The target is a cyclic nucleotide-binding domain-containing protein from Bacteroidota.

Target sequence: MYIHSMYDGIKNSLVKFGALSETQAAEITNRLGHLRFARGQFLIREGQVCQHFYFINSGSFRQHTITDSGDEITLNLWAENEWMFEHKSFISQQASISNIEACSDSEVFSLSVWDFHELVKASDLFFRLGKIFEQAIQPNEYQQNRLSPEEKYELLLRNKPRIIQLFPLKHIASYLGMTPETLSRVRKKIIS

Starting minibinder sequence: MSIKEIVEELIKGGIPPYLADRIVREIKKRLGRDLSDDEEEEVARLLRVAMKKYAEEFQERRRR

Modelled complex:
């Protein structure tokens, strides 16, 4: 008998790096918080300490900061089946320098920083959780690469196609380090 | 400099021990070569011990 569980997505992410026994799965899922966010609701604001590591069961989130001139800079875009957090704040337990905001109605699982450390202390799960951490903290390469706008869009489409489906043009453009007008032209060219 | 000393220096320098792939990359960079299978096992053992201590110290720091 096979039963879909609310934890299927998070379990699939965990087995990417090795088999997960029923007992190991329960150790993790018994510690998870379960939260819903409305579009526009902040998961974390600049100045708050990030005390959780999050898995997006459904929905979408944007990490951004606002410069002194009032410009928004998009640092990350996350969609369902991704892990997310403000990693500098989580690791150091110092105030976040950025915001994380739901871009659609969203459902997440949360693992507190204390439960994370209990799990990593107790078992070989720390290697798996550590690999997930490293993936979640990968920097935004698109803004720092010398790729053309076409190459940036193609790379995003190849690596994270859900982002293109879930976010408005302006957020994708900001994430790629180009204007919305440029992205619109690039999209038109690539969609034959 | 021994692999143990490099690992201890990296953790003291602020890399959490659960970032094992990053620690391995830094060891390879400092040695200028890949690690043998035996050396990889040594790193794994060192990280298990370090992670337990790191997590215990984290929990102690949060208590009042």

Nothing here was measured; all structures and effects on binding are computed predictions.

The first variant puts leucine in place of the binder's Asp21 and valine in place of its Ala55. Asp21, in helix 2, forms a salt bridge with target Lys131 but lies near the like-charged Glu134; Ala55, in helix 3, rests against target His117 and Lys121. Introduced into this binder, the pair is predicted to be neutral for binding, and is not kept. Both new side chains meet the same neighbors. Leucine gives up an attraction and a repulsion, which may cancel.

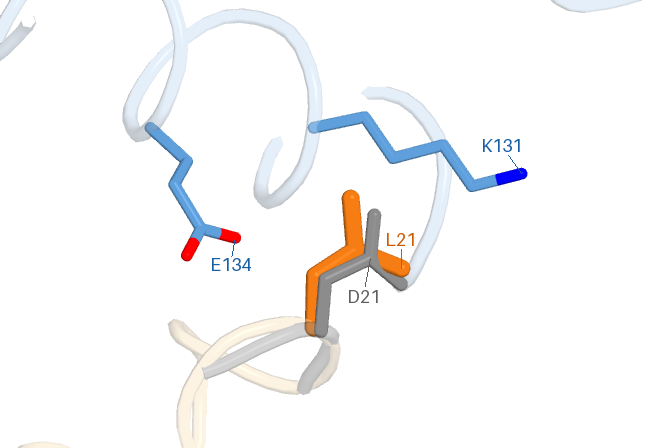
Leucine in place of Asp21 beside target Lys131 and Glu134, with the old side chain gray, the new one orange and target residues blue. Here and below, any dashes link polar atoms that lie close in one sampled model; a bond that most other predictions lack is treated as absent in the text.

Next comes lysine in place of Arg48, a helix 3 residue that pairs with target Asp124 and lies against Phe126 and Phe127. Binding is expected to stay level with the best design so far, so arginine remains. Lysine only grazes target Ser123, suggesting that the arginine's contacts contribute little here.

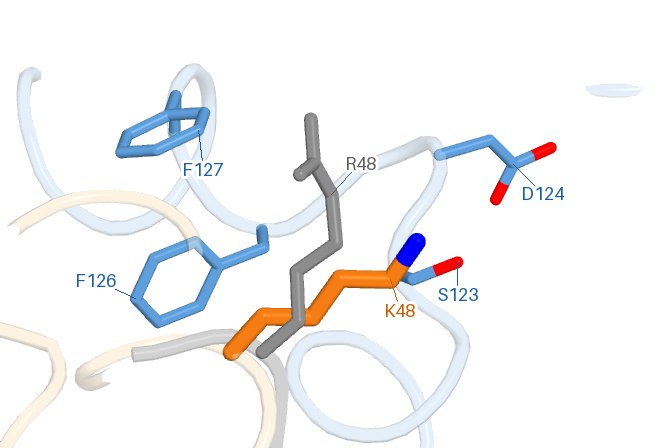
Lysine in place of Arg48, with target Ser123, Asp124, Phe126 and Phe127.

Aspartate in place of Glu56 shortens a helix 3 side chain that just brushes target Lys121. This mutation is predicted to favor binding and is carried forward. Asp56 forms a salt bridge with that lysine, while binder Tyr18 and Gln59 gain packing against target His117 and Glu118, respectively. The charge is unchanged, so the shorter side chain probably positions it better.

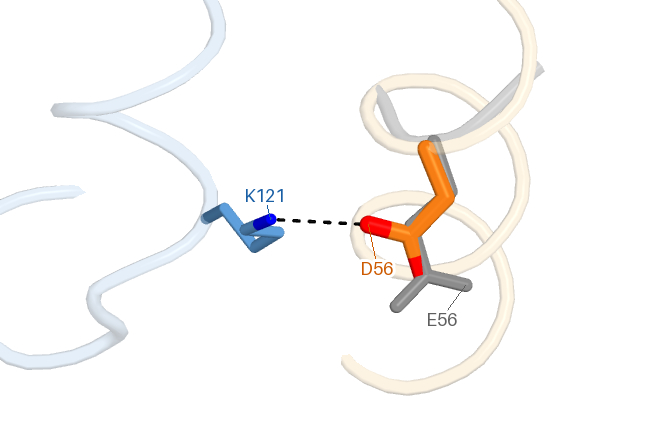
Aspartate in place of Glu56, with target Lys121.

The next variant has isoleucine in place of Ala20 and histidine in place of Arg62. Ala20 opens helix 2, touching target Phe127 and hydrogen bonding through its backbone to Glu134; Arg62, late in helix 3, leans on target Trp114. Should both mutations be made, recognition of the target is predicted to improve, and both are kept. Ile20 retains alanine's contacts and also reaches target Phe126. His62 meets target Gln93 and makes a backbone hydrogen bond with Trp114, while binder Tyr18 leaves target His117. Fuller coverage of the phenylalanines may help, but neither mutation can be credited alone.

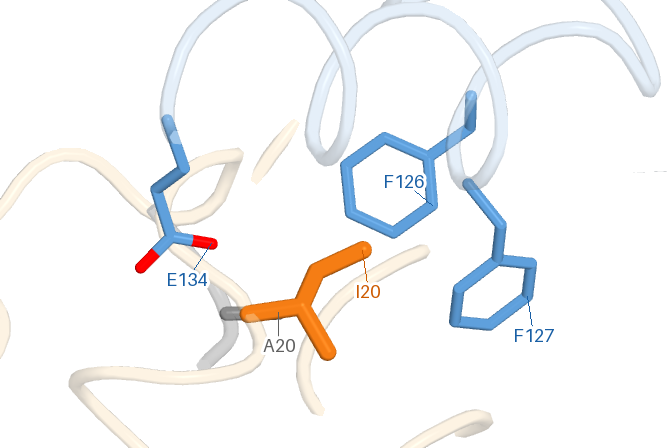
Isoleucine in place of Ala20, with target Phe126, Phe127 and Glu134.

Lysine in place of Arg25 now accompanies valine in place of Ala55. Arg25, in helix 2, has no lasting target contact at this stage, and Ala55 sits against target His117 and Lys121. The predicted effect on binding is unfavorable, and the pair is dropped. Lys25 stays unengaged and Val55 keeps alanine's partners. Binder Leu19 gains target Ile137, but binder Lys52 loses target Lys121, and binder Gln59 its hydrogen bond to the target's Trp114 backbone. Branched valine may nudge helix 3, although it appeared earlier in a neutral pair, so the cause is uncertain.

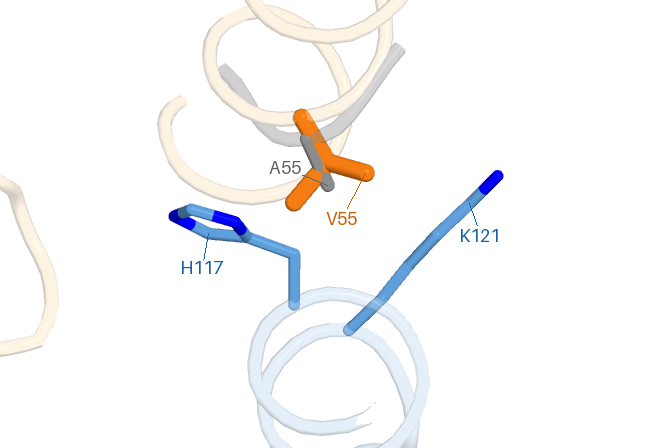
Valine in place of Ala55, with target His117 and Lys121.

Another variant puts valine in place of Leu19, a loop residue against target Phe133 and Glu134, and arginine in place of His62, which contacts target Gln93 and Trp114. Placed in the best design so far, these shift predicted binding sharply for the worse, and are discarded. Val19 keeps leucine's partners, while Arg62 lies on Trp114 without the hydrogen bond or the Gln93 contact. Those losses, or a poorer fit of the smaller valine, could be responsible.

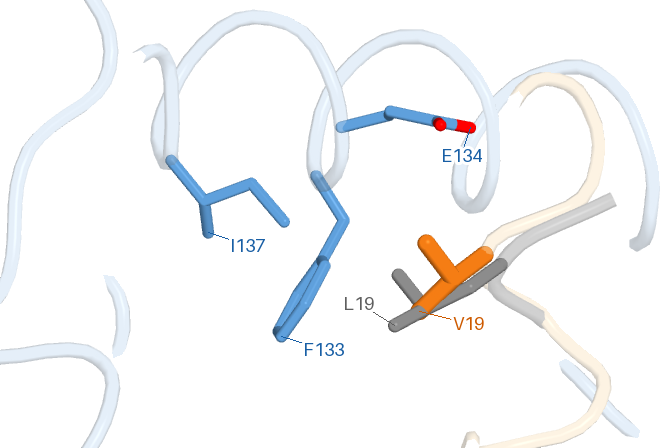
Valine in place of Leu19, with target Phe133, Glu134 and Ile137.

Methionine in place of Ala44 enlarges a helix 3 residue that touches target Phe127. In this binder it is a neutral change for predicted binding, and alanine stays. Met44 also reaches target Phe126, but binder Arg48 loses Phe127, so one contact may simply replace another.

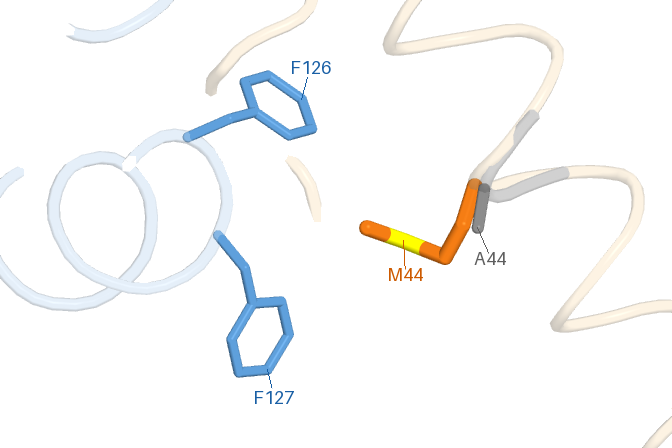
Methionine in place of Ala44, with target Phe126 and Phe127.

Proline in place of Asp21 alters the residue that pairs with target Lys131 and hydrogen bonds through its backbone to target Glu134. Binding is expected to fall far below that of the best design so far, and the variant is set aside. Pro21 merely rests on Glu134. Binder Ile20 also loses its backbone bond, and binder Leu47 and Arg48 lose phenylalanine contacts, despite gains at binder Leu19 and Arg25. Proline has no amide hydrogen to donate, which likely spoils the way Glu134 caps the start of helix 2. The lost salt bridge is a weaker explanation, since the neutral leucine variant lacked it too.

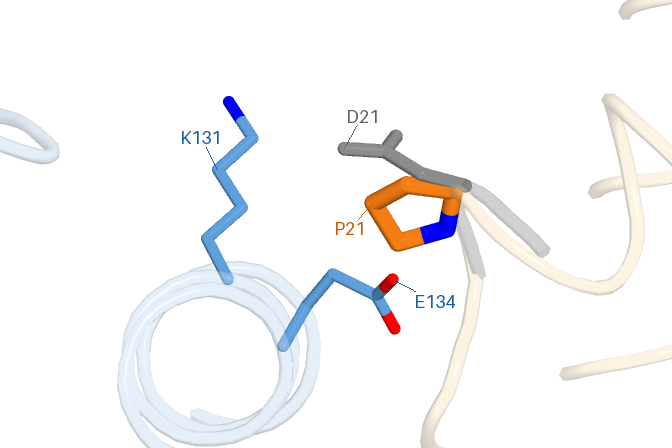
Proline in place of Asp21, with target Lys131 and Glu134.

Leucine in place of Gln59 changes a helix 3 residue that hydrogen bonds to target Glu118 and the backbone of Trp114. The mutation has a neutral influence on modelled binding and is not adopted. Leucine lies against target Trp114, His117 and Glu118, so nonpolar contact apparently makes up for the hydrogen bonds.

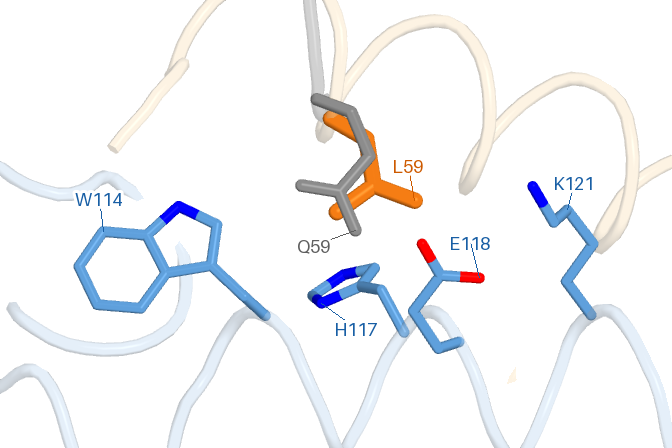
Leucine in place of Gln59, with target Trp114, His117, Glu118 and Lys121.

Tyrosine in place of Arg48 comes with glutamine in place of Arg64. Arg48 lies across target Phe126 and Phe127, while Arg64, at the binder's tail, has no stable partner on the target. With both made, recognition is predicted to deteriorate greatly, so neither is kept. Tyr48 contacts target Ser123 instead of the phenylalanines; binder Lys52 loses target Lys121, and binder Gln59 and His62 lose their hydrogen bonds with target Trp114. The rigid ring may unsettle helix 3, though the tail mutation cannot be excluded.

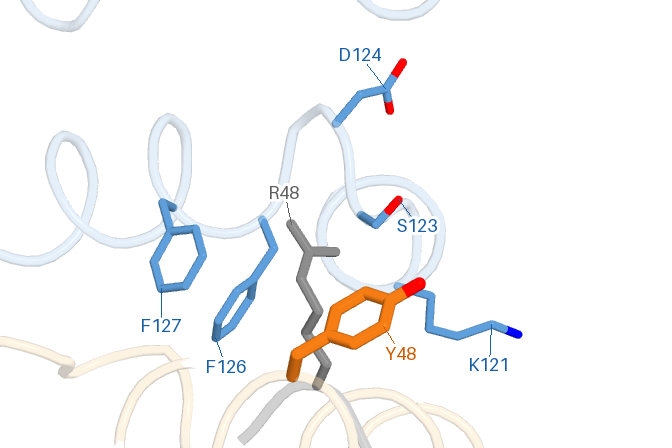
Tyrosine in place of Arg48, with target Lys121, Ser123, Asp124, Phe126 and Phe127.

Glycine in place of Met51 removes a helix 3 side chain that presses on target Val120 and Phe126. The computed effect on binding is favorable, and glycine is carried forward. It hardly reaches either residue, but binder Tyr18 now meets Val120, and binder Arg48 settles against target Ser123 and hydrogen bonds to its backbone. Binder His62 loses its bond with target Trp114. Glycine usually destabilizes helices, yet here the freed space may let its neighbors fit better.

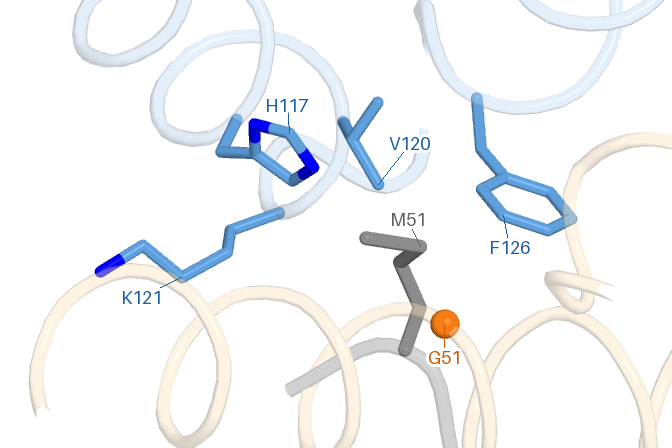
Glycine in place of Met51, with target His117, Val120, Lys121 and Phe126.

The following variant has glutamine in place of Arg48, which now contacts target Ser123 and Phe127, and proline in place of Asp56, the partner of target Lys121. Together they shift predicted binding very unfavorably and are dropped. Gln48 keeps the Ser123 hydrogen bond and touches Phe126 and Phe127. Pro56 loses the salt bridge, and nearby binder Lys52 and Ala55 shed contacts, although binder Pro16 and Tyr18 gain some. Proline is the likelier cause, since it removes the charge and can distort helix 3.

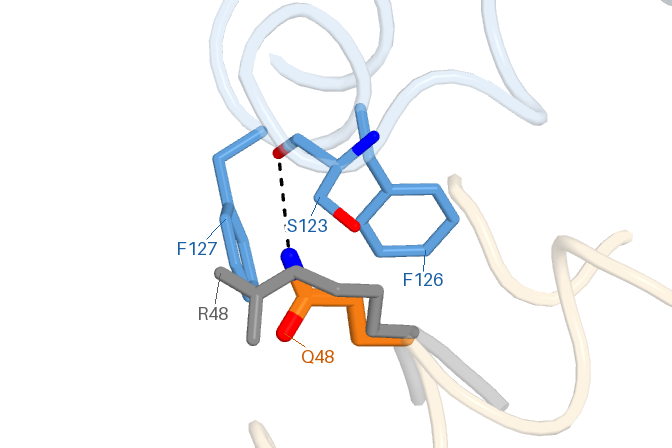
Glutamine in place of Arg48, with target Ser123, Phe126 and Phe127.

Isoleucine in place of Tyr18 changes a loop residue nestled among target Phe116, Val120, Phe126 and Phe133. This is a setback for predicted binding, so tyrosine stays. Ile18 trades Phe116 and Val120 for target Leu129 and Gly130, and binder His62 leaves target Gln93. The longer aromatic side chain probably spans this hydrophobic patch better.

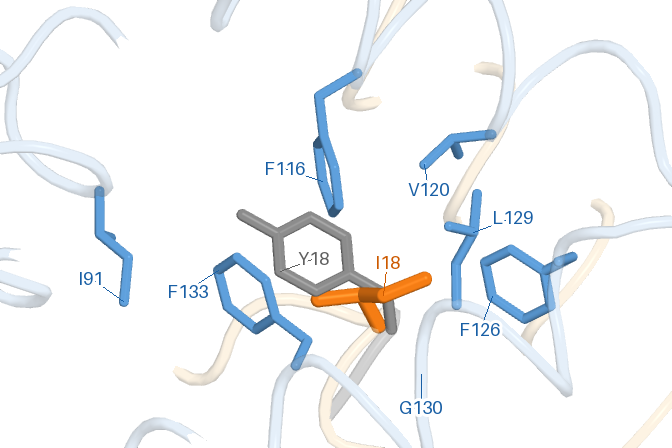
Isoleucine in place of Tyr18, with target residues including Phe116, Val120, Phe126, Leu129, Gly130 and Phe133.

Glutamate in place of Leu47 puts a charge where helix 3 meets target Phe126. Binding is expected to decrease steeply relative to the best design so far, and leucine is retained. Glu47 finds no lasting partner, and binder Tyr18, Arg48 and His62 lose packing too. A carboxylate is costly to withdraw from water, which likely makes it a poor match for this aromatic surface.

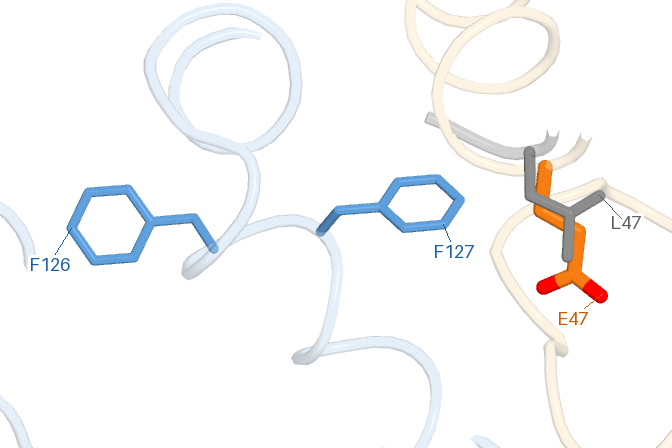
Glutamate in place of Leu47, with target Phe126 and Phe127.

Aspartate in place of Arg48 reverses the charge beside target Ser123 and Phe127. Its predicted influence on binding is neutral, and it is not kept. Asp48 touches both residues and hydrogen bonds to Ser123, as does binder Lys52, while binder Tyr18 exchanges target Val120 for a hydrogen bond to His117. Positive charge therefore seems dispensable at position 48.

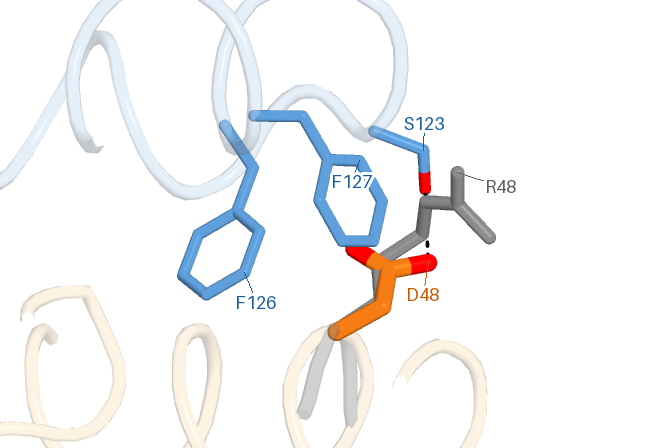
Aspartate in place of Arg48, with target Ser123, Phe126 and Phe127.

Lysine in place of Arg48 returns, this time with the arginine touching target Ser123 and Phe127. Should it be made, recognition is predicted to continue essentially unaltered, so arginine remains. Lysine preserves those contacts, including the bond to Ser123's backbone, and adds target Phe126, while binder Asp21 loses packing against target Lys131. One long, flexible cation seems to serve as well as the other.

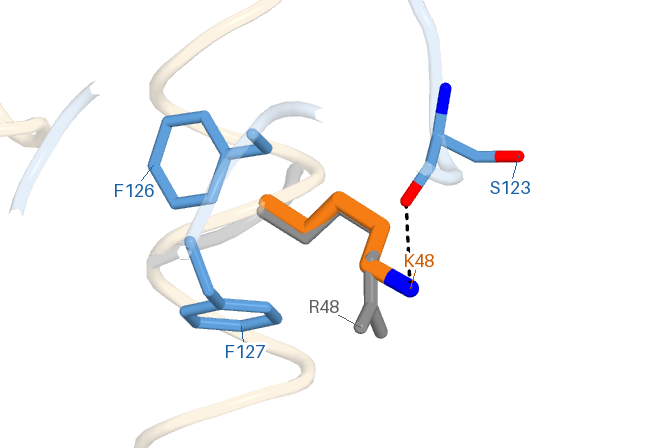
Lysine in place of Arg48, with target Ser123, Phe126 and Phe127.

The best design overall carries Ile20, Gly51, Asp56 and His62, and is predicted to bind far better than the starting design.

Final sequence: MSIKEIVEELIKGGIPPYLIDRIVREIKKRLGRDLSDDEEEEVARLLRVAGKKYADEFQERHRR

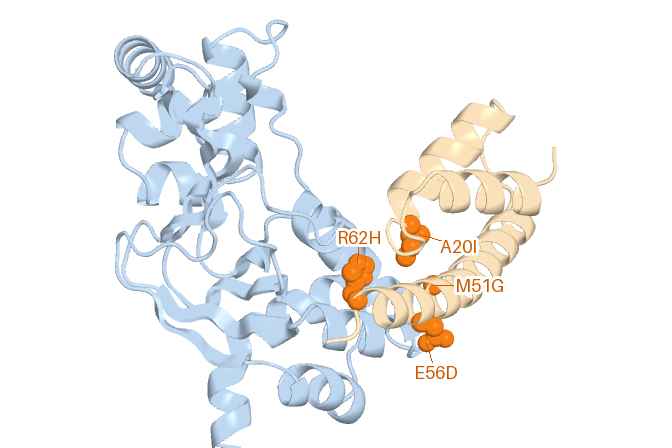
The final complex, with the target pale blue, the binder pale orange and side chains that differ from the start as orange spheres.

The predictions favor a binder that covers the target's cluster of Phe116, Phe126, Phe127 and Phe133, using an aromatic side chain at position 18 and hydrophobic ones at 19, 20 and 47. They also favor free backbone amides at binder positions 20 to 22 facing target Glu134, minimal bulk at 51, and a short acid at 56 for target Lys121. Further along helix 3, binder Tyr54, Ala55, Phe58 and Gln59 gather around target His117, with leucine also tolerated at 59. Ile20 and His62 are supported as a pair, and position 48 accepts arginine, lysine or aspartate. The predictions argue against proline at 21, an acid at 47 and isoleucine at 18. Less certainly, because these arose only alongside other mutations, they also disfavor proline at 56, tyrosine at 48, and valine at 19 combined with arginine at 62.